Shaping a nanobody against a Bacteroidota nucleotidyl transferase domain

A phenylalanine on a helix marks this site, with a short strand and lysine-bearing loops nearby. The target is a polymerase nucleotidyl transferase domain-containing protein from Bacteroidota, possibly just one domain of it. All structures and binding effects here are model predictions, not experimental findings.

Target: MAPKVLNKAELLYCLSQNGKTIRSFGIERMYVFGSFVGDSKIKTNSDVDFVLEFKAGQKSFDNIVDLGDFLEQLLGRKVELLTRESLKSDTGKHILASSEEVSI

Starting nanobody: QVQLVESGGGSVQAGGSLRLSCVASGDTPRIRVMGWFRQAPGKEREGVAALAILLNTTYYADSVKGRFTVSLDNAKNTVYLQMNSLKPEDTALYYCAAVNFYIDDALDPTWYRYWGQGTQVTVSA

Predicted complex (target, then binder):
Amino acid sequence: MAPKVLNKAELLYCLSQNGKTIRSFGIERMYVFGSFVGDSKIKTNSDVDFVLEFKAGQKSFDNIVDLGDFLEQLLGRKVELLTRESLKSDTGKHILASSEEVSI
Amino acid sequence: QVQLVESGGGSVQAGGSLRLSCVASGDTPRIRVMGWFRQAPGKEREGVAALAILLNTTYYADSVKGRFTVSLDNAKNTVYLQMNSLKPEDTALYYCAAVNFYIDDALDPTWYRYWGQGTQVTVSA
């Protein structure tokens, strides 16, 4: 397991260096929200929160589970995974509006 | 690890009501979607209702809309299925299921990781 990412800059760098692998799980776009995006304090046990957009036909249980395992190993933290399609509620729309797209 | 235990099944006449409960234990803070599924003899397991916990989103099969309601008591780690206006076609073994990520395909059983053992619902004509 790689060392734990400590802040937004380390997170974004780590993700940018692994874009090919992330896309191999069917990802077209990926966003980060929560404590890593804003000026909020990042705690030792803070999760990394992601919104996922899949390429057509590539959203699957195996892809989501395998991506989650990969990201946890890569980042040294637990991850929260949301599919873009699950964000239809008012809460979901707020999450997406406050999220930041990751360069992958 | 998550364990799910269903209760509340039984026999009822058509038009009656039942309320199913599913108590979750173990690593429950990681649960994101909980769903109810059913399987009648000789048929495939099918989604009935589901709830995305922090997104306040519910999902219902067309066959149960307006009759069944899924809800959560977060303090008790318990999801409920209120079943009203029951029909003989609702007779099945009802399962509670859970998964630790958010999905829009919440009525597809292949998206769920944890499963209870089921509780029988029998609706007589």

Numbering is sequential along each chain. Every step makes substitutions in the incumbent, the best binder so far, and is compared with it.

Problem: Could Leu55Ile in CDR2, together with Trp111Leu in CDR3, weaken the interaction with the target?

Solution: Yes, weaker binding is predicted, and the incumbent stays. Leu55 rests against the target's Ser86 and Leu87 and hydrogen-bonds to Ser89 through its backbone, while Trp111 covers target Lys59, Ser60, Phe61 and Ile64. The variant cannot be placed confidently, and this step cannot separate the two substitutions.

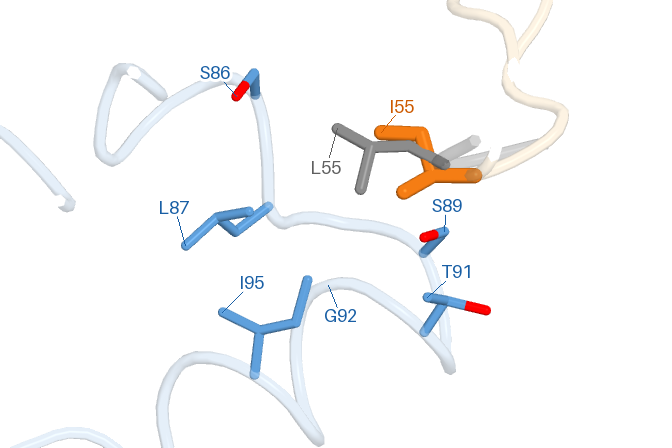
Leu55Ile laid onto the earlier design's pose, with the old side chain gray, the new one orange, and target residues including Ser86, Leu87 and Ser89 blue. Each close-up shows one of several predicted models, with close polar atoms joined by dashes; the text goes by what most predictions agree on, which may be fewer bonds.

Problem: With Ile103Trp and Asp104Trp in CDR3, does the binder hold more tightly than the incumbent?

Solution: No, modelled binding is weaker. Ile103 only grazes the target's Thr83 and Ser86, while Asp104 lies against target Glu85 and forms a salt bridge with Lys88. The variant has no reliable pose; added bulk, lost charge or both could be responsible.

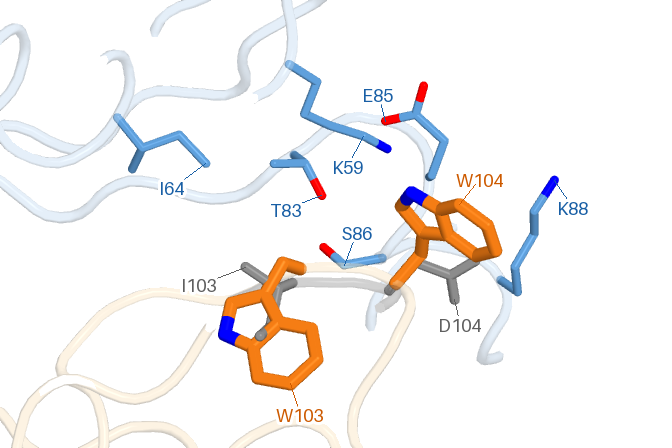
Ile103Trp and Asp104Trp near target Thr83, Glu85, Ser86 and Lys88.

Problem: After Trp111Leu alone, does the binder bind more or less avidly?

Solution: Less avidly, the prediction suggests, and its placement becomes uncertain. Leucine is still hydrophobic, but it probably lacks the flat face needed to cover the target's Phe61 and its neighbours.

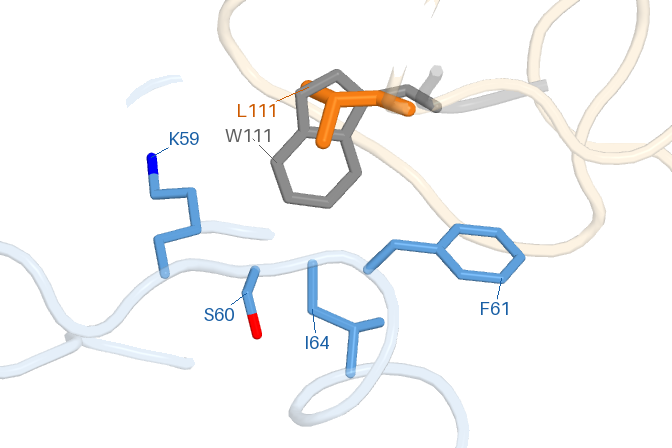
Trp111Leu beside target Lys59, Ser60, Phe61 and Ile64.

Problem: A quick check on Thr110Ser in CDR3: gain, loss or wash?

Solution: A predicted wash, so the incumbent stays. Both side chains merely brush the target's Phe61, leaving the methyl group little apparent role. Binder Asp105 loses its salt bridge to target Lys59 without evident cost.

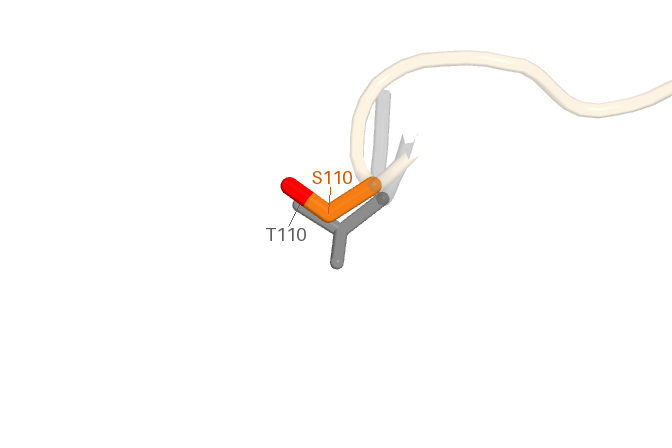
Thr110Ser, with no target residue close enough to be drawn.

Problem: Could Leu55Ile by itself weaken the interaction?

Solution: Yes, the model expects it to, and offers no dependable pose. Isoleucine matches leucine in size but branches closer to the backbone, which may spoil the fit against the target's Ser86 and Leu87.

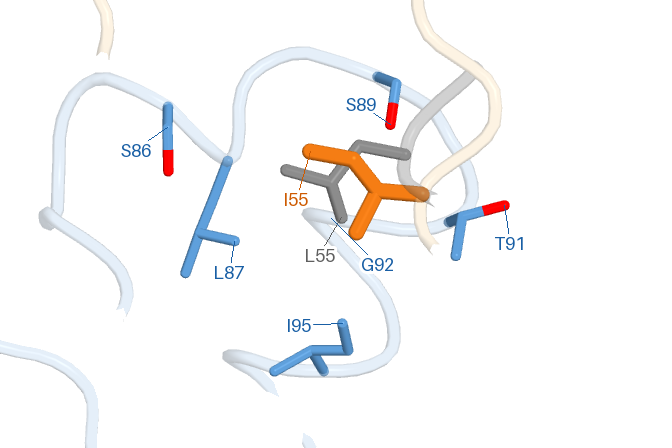
Leu55Ile near target Ser86, Leu87 and Ser89.

Problem: Does the Leu55Ser variant bind more tightly than the incumbent?

Solution: No, predicted binding is weaker, again with an uncertain pose. Serine keeps the backbone that bonds to the target's Ser89 but gives up the nonpolar bulk beside Leu87, so that bond alone seems insufficient.

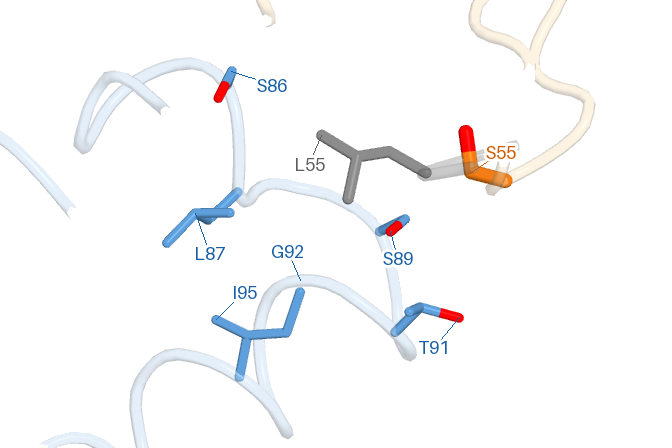
Leu55Ser near target Ser86, Leu87 and Ser89.

Problem: After Thr57Asn in CDR2, is binding more or less avid?

Solution: Much more avid, by prediction, and this variant becomes the incumbent. Threonine hardly reaches the target's Ser89, whereas asparagine hydrogen-bonds to the backbone of target Ser86 and leans on Lys88. Binder Asp104 also settles against those two residues. The longer amide plausibly secures this loop, even though binder Asp105 now sits near the like charge of target Glu85.

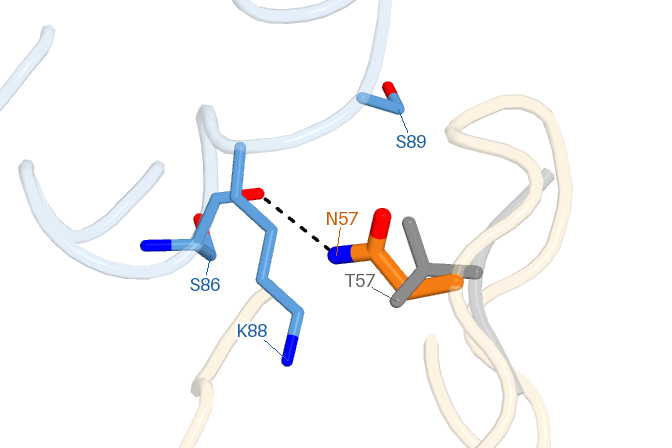
Thr57Asn beside target Ser86, Lys88 and Ser89.

Problem: Leu55Phe with Ile103Ser: gain, loss or wash?

Solution: A large predicted loss, with no trustworthy pose. In the incumbent, Leu55 meets the target's Ser86 and Ser89, and Ile103 skims target Ile64, Thr83 and Ser86. A ring may be too bulky at 55, but the serine could also contribute.

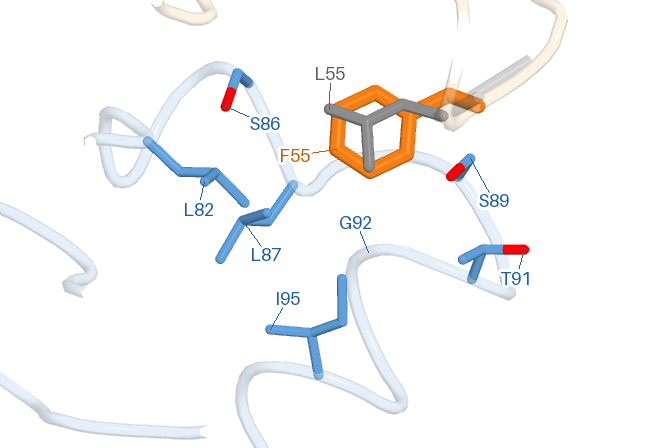
Leu55Phe near target Leu82, Ser86, Leu87 and Ser89.

Problem: Could Trp111Phe weaken the interaction?

Solution: Unlikely; it is predicted to strengthen it greatly, and is carried forward. Phenylalanine covers the same target residues, Lys59, Ser60, Phe61 and Ile64. Elsewhere, binder Arg30 gains a salt bridge to target Asp47, and binder Asp105 is no longer close to target Glu85. Given the leucine result, the patch seems to prefer an aromatic ring, and the smaller one may seat better.

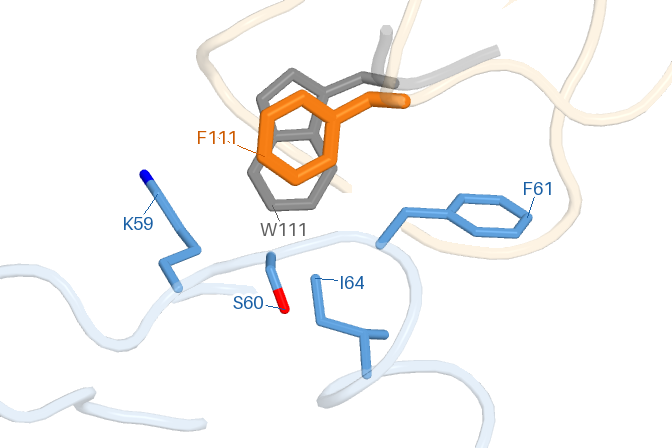
Trp111Phe against target Lys59, Ser60, Phe61 and Ile64.

Problem: Does Phe101Leu in CDR3 give tighter binding than the incumbent?

Solution: No, computed binding is far weaker. Phe101 spans the target's Phe61, Ile64 and Leu81, but leucine reaches only the first two. Binder Tyr102 loses its backbone hydrogen bonds to target Leu81 and Thr83, and the Arg30 bridge to target Asp47 goes too. The ring probably holds CDR3 in place against the target's strand.

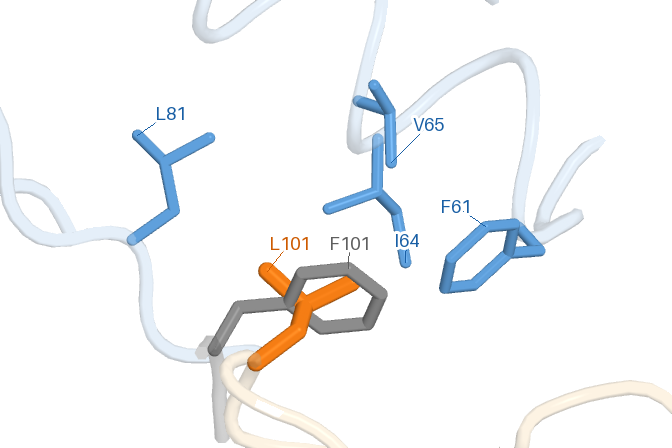
Phe101Leu among target Phe61, Ile64, Val65 and Leu81.

Problem: After the reversal Asn57Thr, does the binder bind more or less avidly?

Solution: Less avidly, in the model, so asparagine stays. The hydrogen bond to the target's Ser86 and the contact with Lys88 disappear. Binder Asp104 trades target Lys88 for Lys59 and comes close to the like-charged Glu85, suggesting that Asn57 also helps position CDR3.

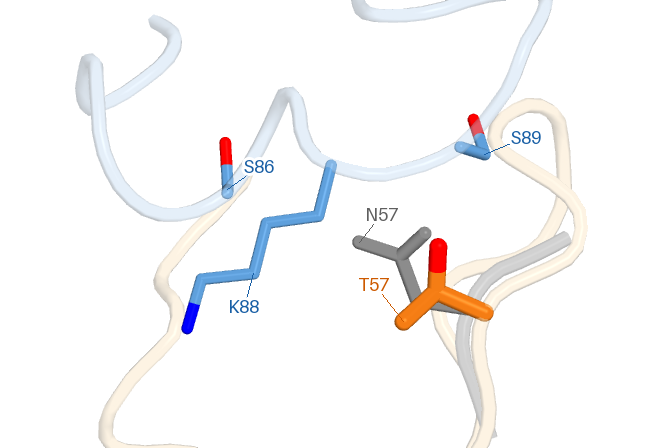
Asn57Thr beside target Ser86, Lys88 and Ser89.

Problem: Arg32Lys in CDR1 with Asp105Glu in CDR3: gain, loss or wash?

Solution: The prediction is a wash, and neither is adopted here. Both keep their charges and salt bridges, position 32 with the target's Glu80 and position 105 with Lys59, which glutamate also lies against. Binder Arg30 swaps target Asp47 for Glu72 and nears Lys78, with no net benefit.

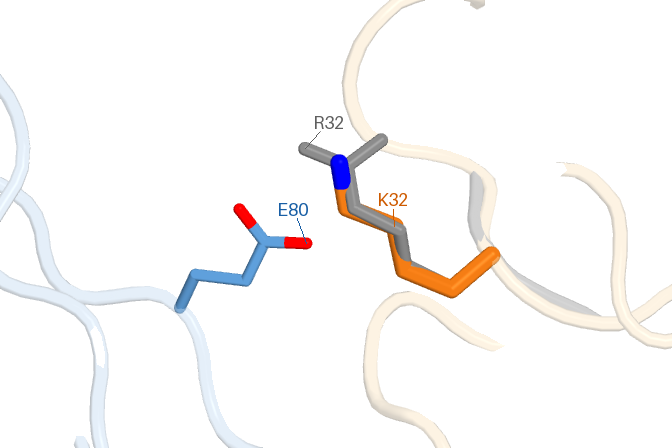
Arg32Lys beside target Glu80.

Problem: Could Asn57Arg weaken the interaction?

Solution: Yes, a large weakening is predicted. Arginine still touches the target's Lys88, but sets a positive charge beside it and forfeits the bond to Ser86. Binder Asp104 also loses contact with Ser86, and Arg30 its bridge to target Asp47. Repulsion and the missing hydrogen bond are likely causes.

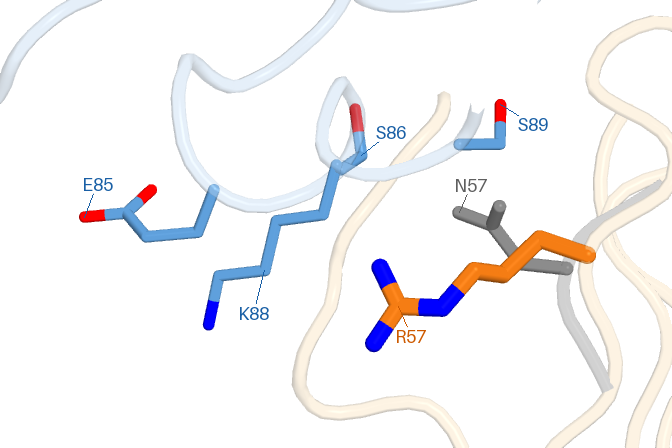
Asn57Arg near target Glu85, Ser86, Lys88 and Ser89.

Problem: Does the Asp104Met variant bind more tightly than the incumbent?

Solution: No, expected binding is much weaker, and the pose is uncertain. Aspartate nestles against the target's Glu85 and Ser86 while pairing with Lys88. Methionine, like the tryptophan tried earlier, is larger and uncharged, so this polar spot appears to need a compact acid.

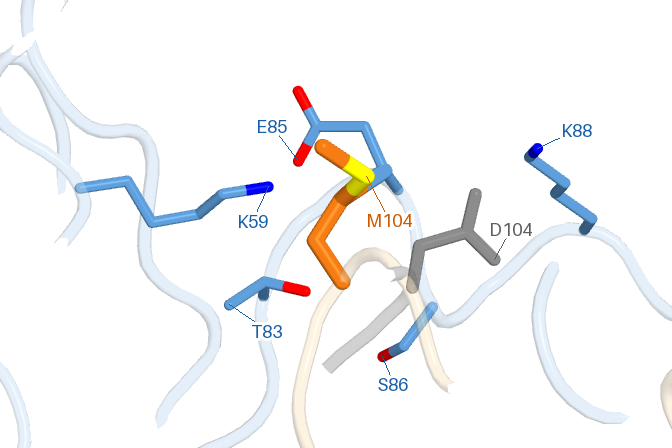
Asp104Met near target Glu85, Ser86 and Lys88.

Problem: After Tyr102Ile and Asp105Glu together, is binding more or less avid?

Solution: More avid, as modelled, and both join the incumbent. Ile102 keeps tyrosine's backbone bonds to the target's Leu81 and Thr83 and its contact with Leu82. Glu105 keeps the bridge to target Lys59 and adds packing against it. Binder Arg30 gains a bridge to target Glu80, Arg32 stops packing there, and the Asp104 backbone bonds to target Ser86. Isoleucine favors strand geometry and glutamate reaches farther, but neither is tested alone, so the credit belongs to the pair.

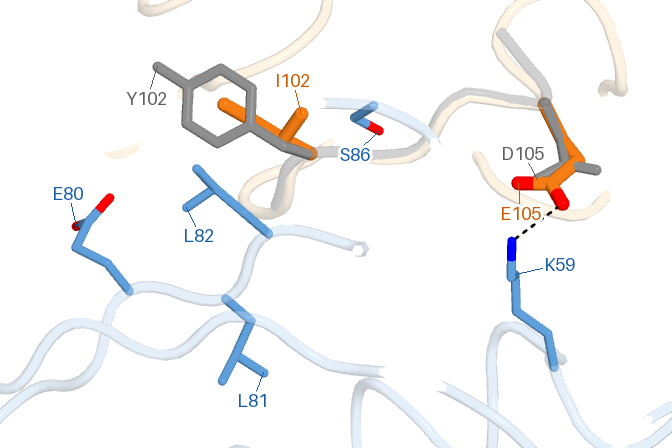
Tyr102Ile and Asp105Glu with target Lys59, Leu81 and Leu82.

Problem: Phe111Asp: gain, loss or wash?

Solution: A heavy predicted loss, with no convincing placement. A small charged group replaces the ring over the target's Phe61 and Ile64. It probably covers little of that nonpolar surface and is costly to bury, even with target Lys59 nearby.

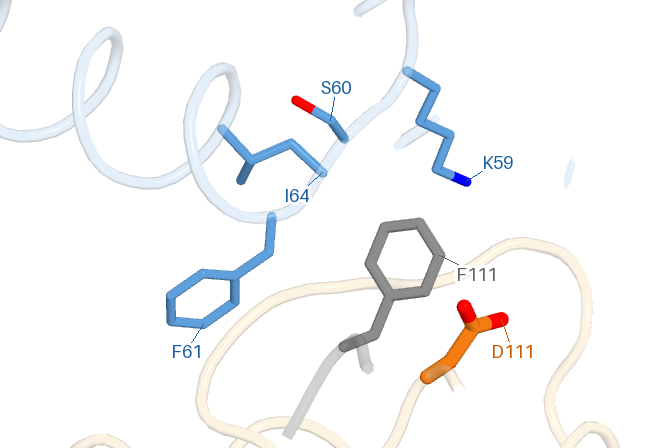
Phe111Asp beside target Lys59, Ser60, Phe61 and Ile64.

Problem: Could Phe101Ile weaken the interaction?

Solution: Yes, sharply, according to the model. Isoleucine keeps the target's Ile64 but misses Phe61 and Leu81. Binder Ile102 loses a hydrogen bond to target Thr83, Ile103 loses its packing there, and Arg30 its bridge to target Glu80. As with leucine, an aliphatic side chain seems unable to match the ring's reach.

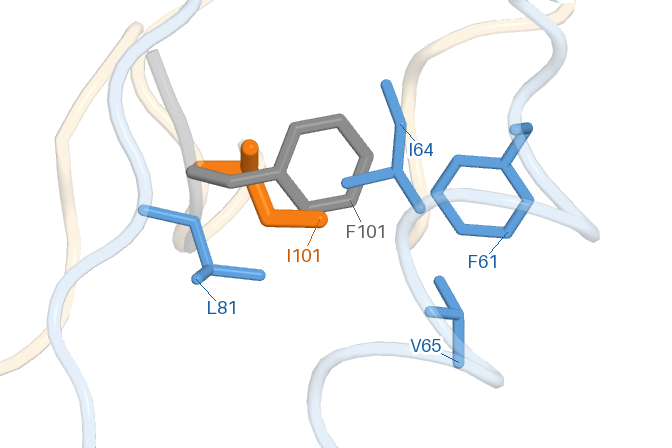
Phe101Ile among target Phe61, Ile64, Val65 and Leu81.

Problem: Does Leu54Ile in CDR2 give tighter binding than the incumbent?

Solution: No, predicted binding is essentially unchanged, and leucine stays. Either residue makes only glancing contact with the target's Glu80 and Thr91, which may explain the indifference. Binder Arg30 exchanges packing on target Lys78 for a bond to the Val79 backbone, and Glu105 nears target Glu85.

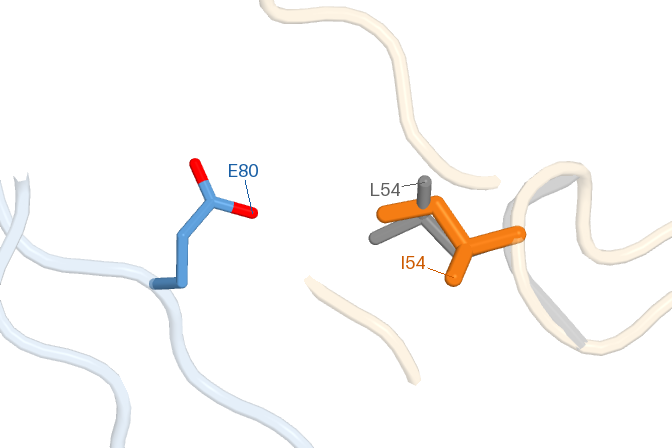
Leu54Ile near target Glu80.

The best design overall carries Thr57Asn, Tyr102Ile, Asp105Glu and Trp111Phe. It has a confidently modelled interface and is predicted to bind far better than the start.

Final nanobody: QVQLVESGGGSVQAGGSLRLSCVASGDTPRIRVMGWFRQAPGKEREGVAALAILLNNTYYADSVKGRFTVSLDNAKNTVYLQMNSLKPEDTALYYCAAVNFIIDEALDPTFYRYWGQGTQVTVSA

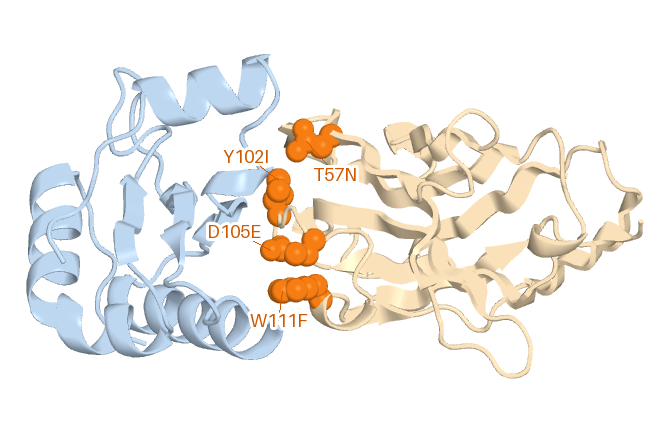
The final complex, with the target pale blue, the binder pale orange, and side chains that differ from the start as orange spheres.

The predictions favor a binder that covers the target's Phe61 and Ile64 with phenylalanines at 101 and 111, the first also reaching target Leu81. Binder position 102 pairs its backbone with target Leu81 and Thr83, and accepts tyrosine or isoleucine. Along the target's stretch from Ser86 to Ser89, they favor leucine at 55, the neutral amide of asparagine at 57, and aspartate at 104 facing Lys88. Around the edge, an acid at 105 meets target Lys59, and basic residues at 30 and 32 meet target Asp47 and Glu80, though the partners of Arg30 shift readily.

The predictions disfavor aliphatic replacements for either ring, an acid at 111, a change of shape or size at 55, a positive charge at 57, and large uncharged residues at 104. Conservative swaps at the lightly touching positions 54 and 110 are expected to make little difference.